User: The target is a putative pterin-4-alpha-carbinolamine dehydratase from bacteria, and the binder is a nanobody. Residues are numbered sequentially along each chain.
Target sequence: MNLMELASKKCIPCSTDATPMAREEAEKLVRALNGWSPAEFNGILKLQKDFIFKNFKEAIAFTNKVADIAEAEGHHPNIRIHKWNHVEIENFTHKINGLSENDFILAAKIDSITRSESTNTSE
Starting nanobody, the first template: EVQLVESGGGLVQAGGSLRLSCVASGIDSGDFIIAWYRQPPGNERDWVATILRDRTAYADSVKGRFTVSRDNAKNTLYLQMNSLEPEDTATYYCWDVLTSIWGQGTLVTVSS

Backbone model:
């Protein structure tokens, strides 16, 4: 599965019986993404990426685009603006205290936002 | 706000070709991810193809027969459908991946 296939999915509510994704599964899915990392905090596996921008206004503009995506999908990340031009995005599914496919769908959509700070990797 | 309008649907014989259009408005330049979906009669919507800037992806069922392209001057996406089969009969929708906004759809009927 590649970035475009993943971004083309819609987030769906997790079932009450869902279990968190194992790290091995998360690491496999992250290969479809660009620069996201699975990271564990207090026993909860989360998906993180730090985005770097030319200036603070561009960091804010990106954050607003992320907010629009999150509202449309009904799935919301943690967002932290830091170092004046960095935006850290952290995805996980609260209901299961871990990762679901929705966290990767959201990450793929966020990766698809056009950014002037891009590292110029092939897009 | 994003608005999507599909057109170009109609009746076509098996083996024929058809080109669909999706006119998009309210999309920022560079945040242009539109997916084509189709809903066969009595079925769920199935993903067909996606265009992200200069990259494209296709469902296995349409690879080699369908091509997505865009005209940025007209804010229009195209779905070129070749070698059409009766199983391609569906209402075709464009969908803005980032805002989750759907067009109203255009009906394609492929007769055997």

Model: Each effect discussed here rests on how a structure prediction model scores the interface, so structures and outcomes alike are computed, not measured.

User: Take I51F with R55Q, both in CDR2. Is the variant better, worse or a tie?

Model: In the template, Ile51 only grazes target Met4, while Arg55 packs against it. The prediction is: better. Phe51 and Gln55 keep those same contacts, and Ser100 in CDR3 gains a hydrogen bond to target Glu73. Perhaps the neutral Gln55 suits the spot beside Met4 better than a charged arginine, but the two mutations arrive together, so neither earns sole credit. This variant becomes the template.

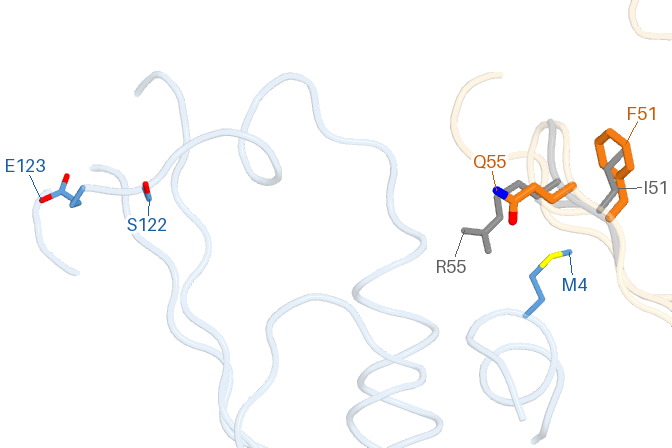
Close-up of I51F and R55Q, with old side chains in gray, new ones in orange and target residues Met4, Ser122 and Glu123 in blue. Each close-up shows one of several predicted models, with close polar atoms joined by dashes; some don't hold up in repeat predictions, and the text doesn't count them.

User: From that new template, how does L52F plus L98I bind?

Model: Leu52, in CDR2, packs on target Met4 and Ser112. Leu98, in CDR3, packs on target Ile69 and Lys109. The variant is predicted to bind far more weakly than the template. The model finds no placement it trusts, so there are no new contacts to read. Both replacements stay nonpolar, which hints that side-chain shape matters at one or both positions. The template stays as it was.

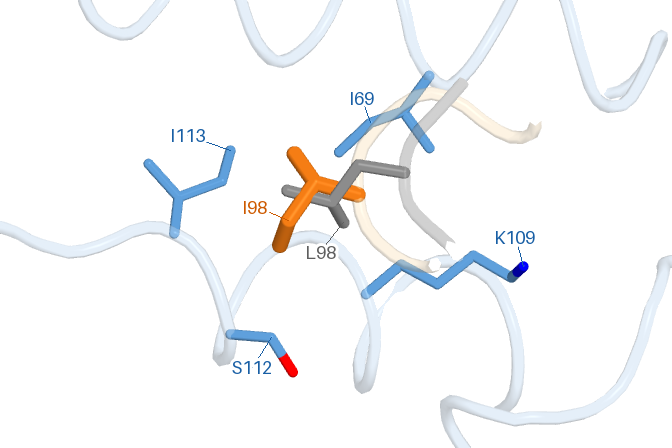
Close-up of L98I with target residues Ile69, Lys109, Ser112 and Ile113.

User: Next, R53K in CDR2 with V97F and S100H in CDR3. Where does this variant land relative to the template?

Model: Arg53 hydrogen-bonds to the backbone of target Ser112 and to Thr114. Val97 packs on target Ala7 and makes a backbone hydrogen bond to Lys109, and Ser100 hydrogen-bonds to Glu73. The variant lands far below the template in the prediction. Its binding mode is too uncertain to say what the new residues touch. Phe97 is much bulkier than valine and may not fit beside Ala7, though the other two mutations could share the blame. The template is unchanged.

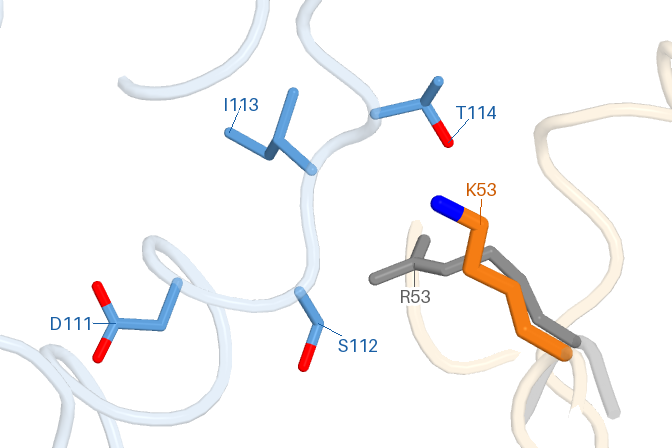
Close-up of R53K, laid onto the earlier design's pose, with target residues Asp111, Ser112, Ile113 and Thr114.

User: Same three loops' worth of contacts, different residues: R53H, L98F and S100L. Better binder, worse binder or equivalent?

Model: The old contacts are Arg53 to Ser112 and Thr114, Leu98 to Ile69 and Lys109, and Ser100 to Glu73, all on the target. This is predicted to be the better binder. His53 keeps the hydrogen bond to the Ser112 backbone and packs on Thr114. Phe98 still covers Ile69 and Lys109 and now reaches Ser112 and Ile113. Leu100 trades its hydrogen bond for packing on Lys10, Ala72 and Glu73, while binder Asp31 loses a hydrogen bond to Thr114. Phe98's larger nonpolar surface probably helps, although the three mutations are not separated. This is the new template.

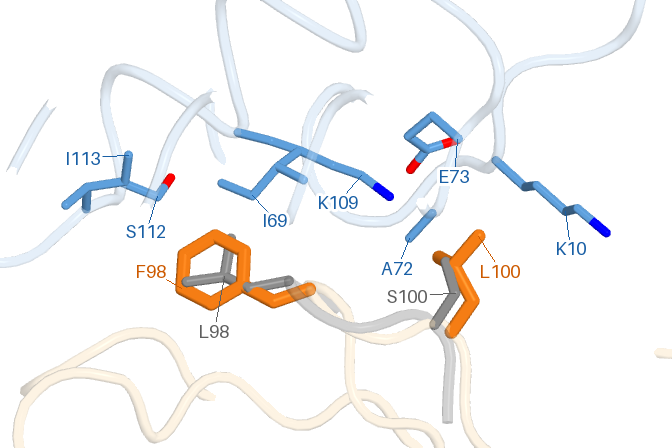
Close-up of L98F and S100L with target residues Lys10, Ile69, Ala72, Glu73, Lys109, Ser112 and Ile113.

User: Now H53N and L100S. Should that variant be considered a downgrade from the template?

Model: His53 is the residue bonded to the Ser112 backbone and packed on Thr114; Leu100 packs on target Lys10, Ala72 and Glu73. Yes, a downgrade, according to the prediction. Asn53 merely comes near Ser112 and Thr114, Ser100 hydrogen-bonds to Lys10, and Phe98 no longer packs on Lys109. Asparagine is smaller than histidine, which may explain the weaker contact at 53. The template holds.

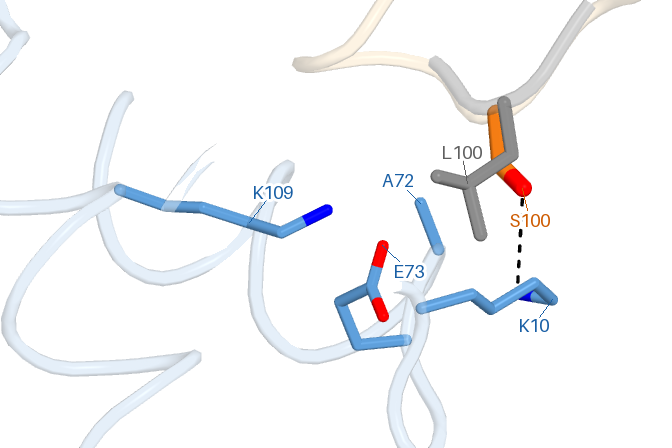
Close-up of L100S with target residues Lys10, Ala72, Glu73 and Lys109.

User: What about G30D in CDR1, T50S in CDR2 and L100S again? Better, worse or a tie?

Model: Gly30 makes a backbone hydrogen bond to target Thr114. Thr50 packs on Met4 and hydrogen-bonds to Ser8, and Leu100 has the packing just described. Far worse, the prediction says. No reliable arrangement emerges, so the new contacts are unknown. Asp30 puts a charged side chain where glycine has none, a plausible source of trouble, but the combination doesn't prove it. The template is kept.

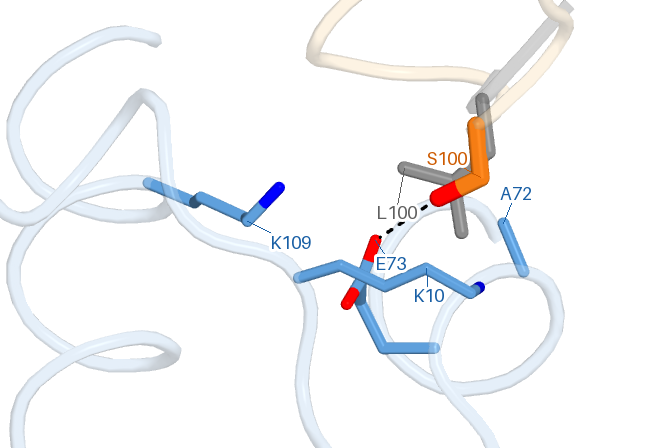
Close-up of L100S with target residues Lys10, Ala72, Glu73 and Lys109.

User: And H53L, F98L and L100S together: how does that variant bind?

Model: The template has His53 on Ser112 and Thr114, Phe98 across Ile69, Lys109, Ser112 and Ile113, and Leu100 on Lys10, Ala72 and Glu73. Binding is predicted to be far weaker than the template's. The modelled complex is not dependable enough to give replacement contacts. Leu53 cannot form a side-chain hydrogen bond as His53 does, which may be part of the loss. Nothing carries forward.

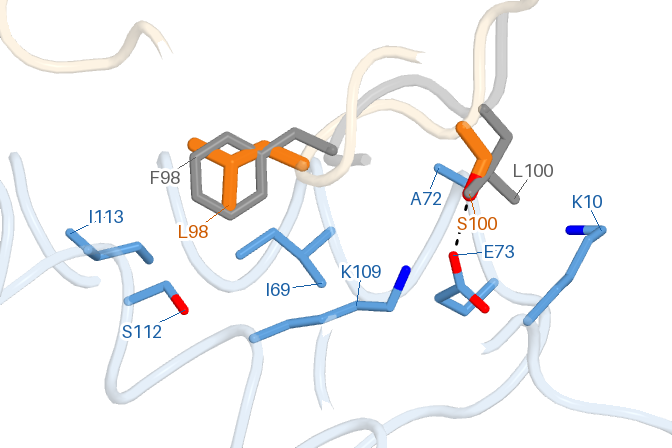
Close-up of F98L and L100S with target residues Lys10, Ile69, Ala72, Glu73, Lys109, Ser112 and Ile113.

User: Two tyrosines, then: F51Y and F98Y. Where does the variant land?

Model: Phe51 only skims target Met4, whereas Phe98 spreads over Ile69, Lys109, Ser112 and Ile113. The predicted position is far below the template. Again the model commits to no binding mode. Each mutation adds a polar hydroxyl to a phenylalanine, and at 98 that may sit poorly near the two isoleucines. Which tyrosine matters more is unresolved, and the template remains.

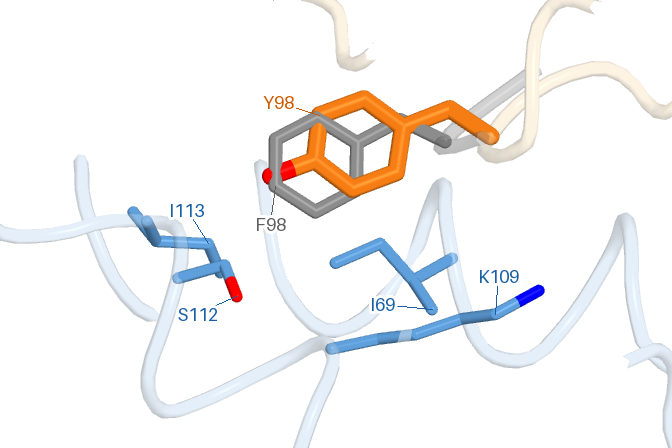
Close-up of F98Y with target residues Ile69, Lys109, Ser112 and Ile113.

User: Consider G30K and I33Q in CDR1 with T50R in CDR2. Better binder, worse binder or equivalent?

Model: Gly30 offers its backbone to Thr114, Ile33 packs on Ser112, and Thr50 contacts Met4 and Ser8, all target residues. The prediction calls this a much worse binder. There is no trustworthy complex from which to read new contacts. Arg50 is far larger than threonine and may be hard to accommodate, but Lys30 and Gln33 change the same region at once. The template doesn't move.

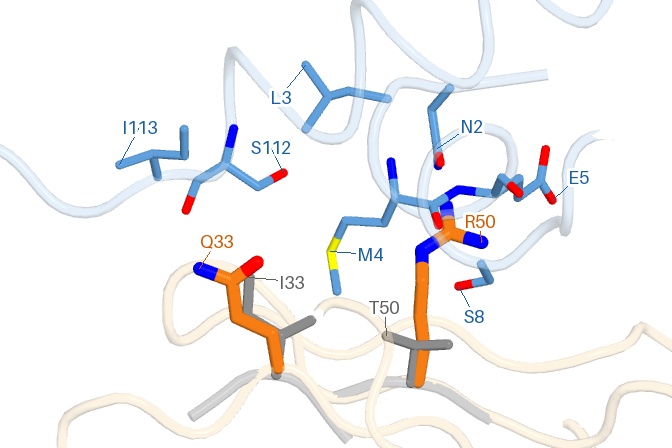
Close-up of I33Q and T50R, laid onto the earlier design's pose, with target residues Asn2, Leu3, Met4, Glu5, Ser8, Ser112 and Ile113.

User: I33L, T56N and L100Y: should this variant be considered a downgrade?

Model: Ile33 packs on target Ser112, Thr56 in CDR2 lightly touches Met4, and Leu100 packs on Lys10, Ala72 and Glu73. Yes, a large downgrade in the prediction. The placement is unconvincing, so what Leu33, Asn56 and Tyr100 would touch is not known. The old contacts don't explain the size of the drop, nor which mutation causes it. The template stands.

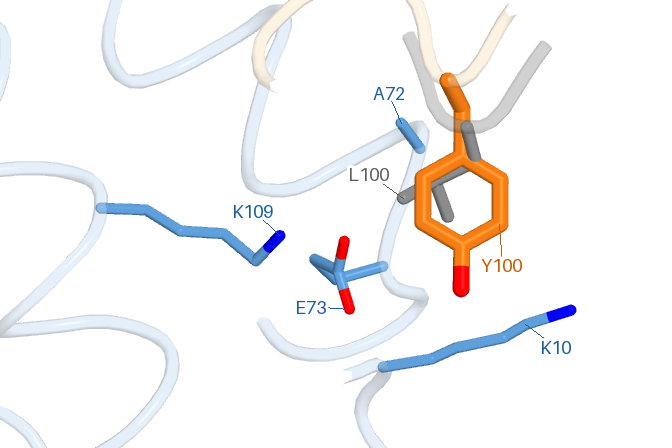
Close-up of L100Y with target residues Lys10, Ala72, Glu73 and Lys109.

User: How about G30S, T50R and L52I? Better, worse or a tie?

Model: These replace the Gly30 backbone bond to Thr114, Thr50's contacts with Met4 and Ser8, and Leu52's packing on Met4 and Ser112. Far worse, as predicted. The model again leaves the binding mode unsettled. Arg50's size is a reasonable suspect, as before, yet Ser30 and Ile52 are also present and can't be cleared. The same template goes forward.

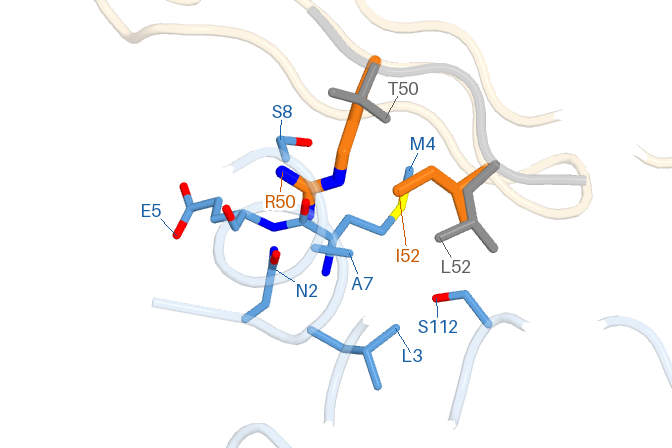
Close-up of T50R and L52I, laid onto the earlier design's pose, with target residues Asn2, Leu3, Met4, Glu5, Ala7, Ser8 and Ser112.

User: Turning to CDR3, how does W95F with F98L bind compared with the template?

Model: Trp95 packs on target Ser8, Lys9 and Lys10; Phe98 covers Ile69, Lys109, Ser112 and Ile113. The variant is predicted to bind more weakly. Phe95 just brushes Ser8, and Leu98 keeps only Ile69. Val97 gains packing on Ser8, but framework Trp47 loses its own contact there and His53 loses Thr114. Both new side chains are smaller, so the likely reason is less covered surface. The template is retained.

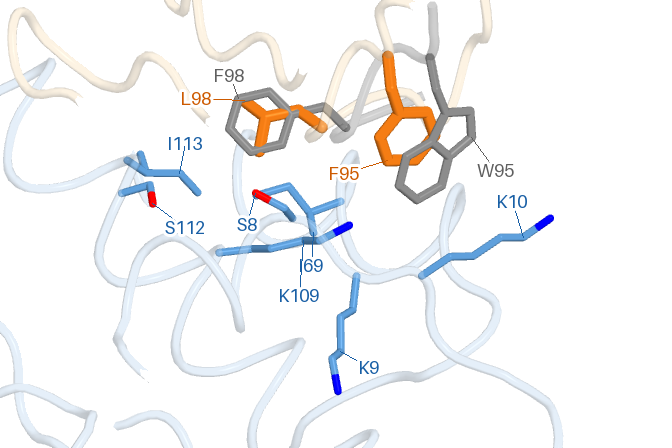
Close-up of W95F and F98L with target residues Ser8, Lys9, Lys10, Ile69, Lys109, Ser112 and Ile113.

User: Where does T56P, T99F and L100E land?

Model: Thr56 lightly touches target Met4, Thr99 in CDR3 lightly touches Ala72, and Leu100 packs on Lys10, Ala72 and Glu73. It lands far below the template in the prediction, with no believable pose to inspect. Glu100 would bring a negative charge towards target Glu73, so repulsion is possible, even with Lys10 close by. Pro56 and Phe99 may contribute too. No change to the template.

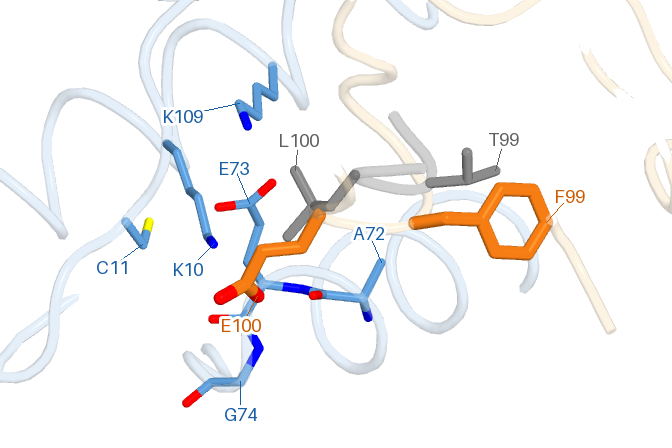
Close-up of T99F and L100E with target residues Lys10, Cys11, Ala72, Glu73, Gly74 and Lys109.

User: Now I33F, T50S and L100S. Better binder, worse binder or equivalent?

Model: Ile33 packs on Ser112, Thr50 packs on Met4 and bonds to Ser8, and Leu100 packs on Lys10, Ala72 and Glu73. This is predicted to be a much better binder. Phe33 packs on both Ala7 and Ser112. Ser50 keeps the Ser8 hydrogen bond but drops Met4, and Ser100 hydrogen-bonds to Lys10 while packing on Ala72. Some contacts vanish: His53 to the Ser112 backbone, Gln55 to Met4, and Val97's backbone bond to Lys109.

T50S and L100S also appear beside G30D in a variant predicted to be far worse than the same template. The contrast therefore lies between I33F and G30D, and Phe33's larger nonpolar surface may well be helping. This variant is the new template.

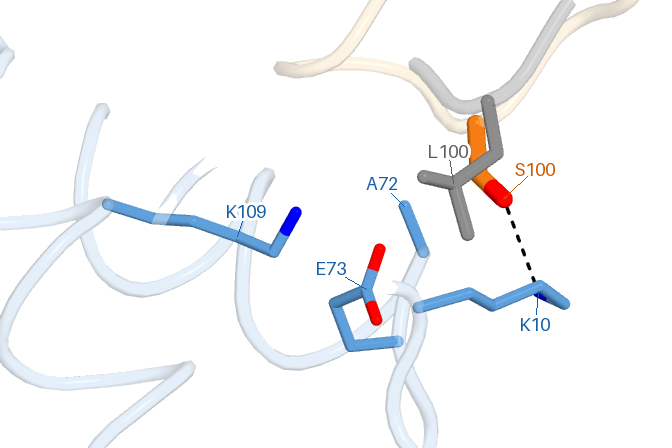
Close-up of L100S with target residues Lys10, Ala72, Glu73 and Lys109.

User: With that as the template, is D31E, T56A and T99S a downgrade?

Model: All three old residues make only light contacts: Asp31 in CDR1 with target Lys65, Thr56 with Met4, and Thr99 with Ala72. No, essentially a lateral move in the prediction. Glu31 forms a salt bridge with Lys65, plausibly because its side chain is longer, while Ala56 and Ser99 touch what their predecessors touched. The added salt bridge brings no clear overall gain. The template is not replaced.

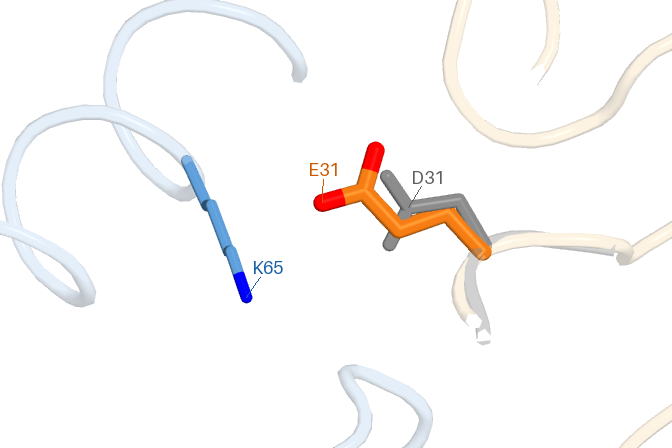
Close-up of D31E with target residue Lys65.

User: D31E again, now with F98H. Better, worse or a tie?

Model: Asp31 sits loosely near Lys65, and Phe98 packs on target Ile69, Ser112 and Ile113. Worse, by the prediction. Glu31 makes its salt bridge once more. His98 keeps Ile69 and Ile113 and hydrogen-bonds to Ser112. Since D31E also belongs to a variant predicted to be level with this template, F98H is the likelier cause; histidine is more polar than phenylalanine beside those isoleucines. The template persists.

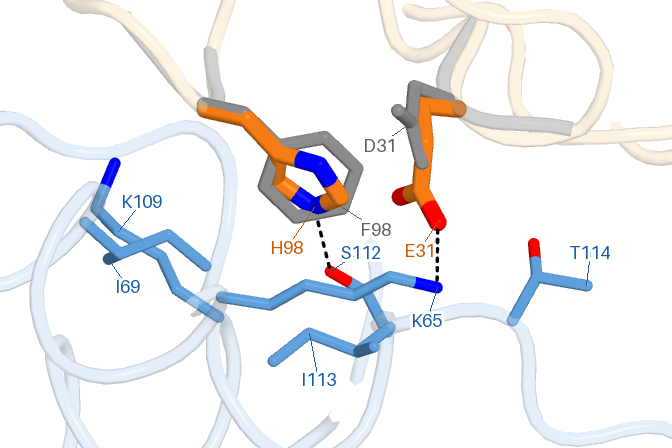
Close-up of D31E and F98H with target residues Lys65, Ile69, Lys109, Ser112, Ile113 and Thr114.

User: How does D31H, S50T and V97I bind?

Model: Asp31 is near Lys65, Ser50 hydrogen-bonds to Ser8, and Val97 packs on Lys109, all on the target. The variant is predicted to bind far more weakly than the template. Yet several contacts return: Thr50 and Gln55 pack on Met4, Ile97 regains a backbone bond to Lys109, and His53 bonds to the Ser112 backbone and packs on Ser112. His31 only nears Lys65 and Glu117. Against this, Phe33 loses both Ala7 and Ser112, which may account for part of the drop. The template remains in place.

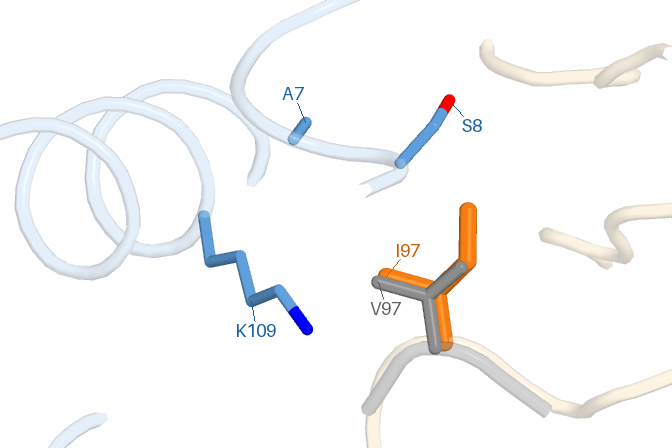
Close-up of V97I with target residues Ala7, Ser8 and Lys109.

User: And S50T with Q55E, both in CDR2: where does it land?

Model: Ser50 bonds to target Ser8, and Gln55 barely reaches Met4. Far below the template, the prediction says. Thr50 keeps the Ser8 bond and packs on Met4, while Glu55 packs on Met4 and Arg115 and forms a salt bridge with Arg115. On paper these are gains, so the contacts don't explain the result. The template stays.

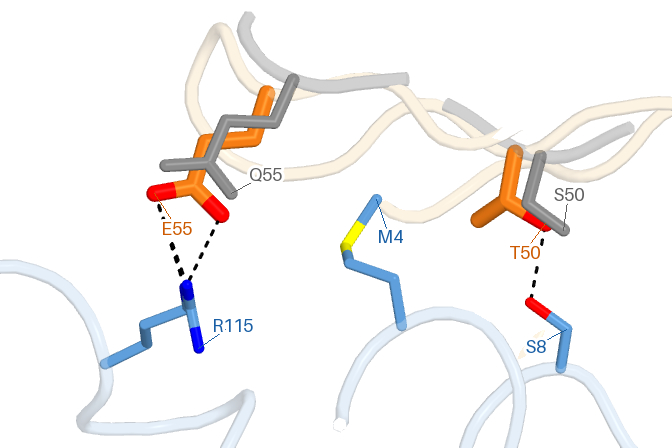
Close-up of S50T and Q55E with target residues Met4, Ser8 and Arg115.

User: Consider W95E, F98M and T99M in CDR3. Better binder, worse binder or equivalent?

Model: Trp95 packs on Ser8, Lys9 and Lys10, Phe98 on Ile69, Ser112 and Ile113, and Thr99 lightly touches Ala72. A much worse binder, in the prediction. Glu95 forms a salt bridge with Lys10, Met98 packs on Ile69, Lys109, Ser112 and Ile113, and Met99 packs on Asp68, but Val97 loses Lys109. The salt bridge probably doesn't make up for tryptophan's broad aromatic surface. The template is unchanged.

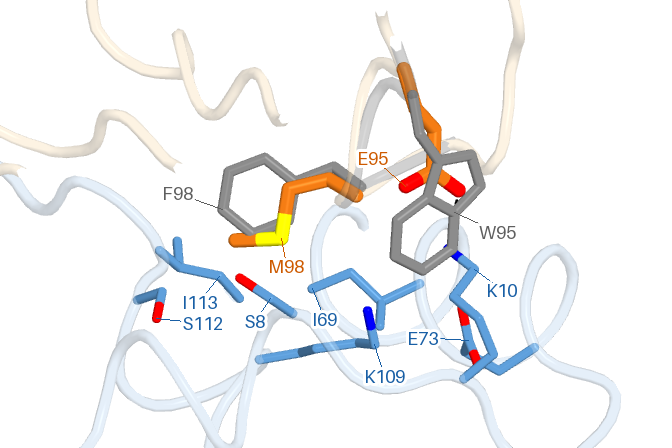
Close-up of W95E, F98M and T99M's neighbourhood, with target residues Ser8, Lys10, Ile69, Glu73, Lys109, Ser112 and Ile113.

User: Which design is best overall?

Model: The template set by I33F, T50S and L100S, which also carries I51F, R53H, R55Q and L98F. It is predicted to be far better than the starting nanobody, with a confident modelled interface; whether it really binds is unknown.
Best design: EVQLVESGGGLVQAGGSLRLSCVASGIDSGDFFIAWYRQPPGNERDWVASFLHDQTAYADSVKGRFTVSRDNAKNTLYLQMNSLEPEDTATYYCWDVFTSIWGQGTLVTVSS

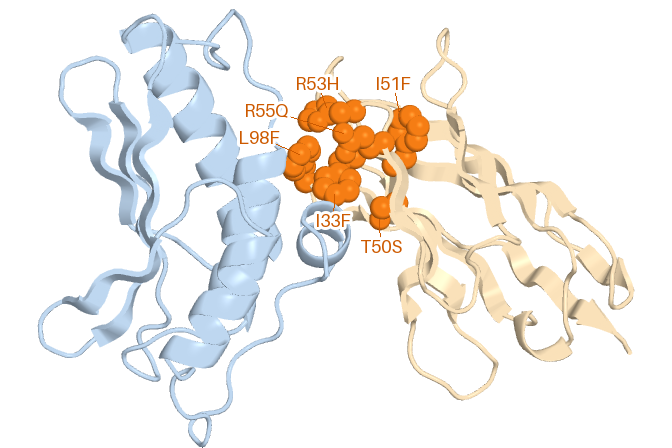
The whole final complex, target in pale blue and binder in pale orange, with side chains that differ from the start as orange spheres.

User: What does this target want from a binder?

Model: The predictions favor broad aromatic side chains at two CDR3 positions. Trp95 covers target Ser8, Lys9 and Lys10, and both variants that replace it fall. Phe98 lies over Ile69, Ser112 and Ile113; leucine, tyrosine, histidine and methionine all appear there in losing variants, always with a partner mutation. In CDR1, Phe33 on Ala7 and Ser112 belongs to the largest predicted gain, whereas variants with leucine or glutamine there lose.

Around these, small and polar residues fit best. Ser50 bonds to Ser8, and arginine at 50 is worth avoiding. His53 hydrogen-bonds to Thr114 in the best design, and lysine, asparagine and leucine all sit in losing variants. Keep Gly30, whose backbone bonds to Thr114, and keep Leu52 and Val97, since every variant changing them is predicted to be far worse. At 55, neutral glutamine looks safer than glutamate.

Position 100 is less clear: serine appears in both winning and losing variants, so its value seems to depend on its neighbors. Positions 31, 56 and 99 tolerate D31E, T56A and T99S together, but that is no license for bulkier changes.

Finally, don't just count contacts. New salt bridges to Lys65, Arg115 or Lys10 never accompany a predicted gain here. Most mutations were tried in groups, so treat each single-residue lesson as a lead to test alone.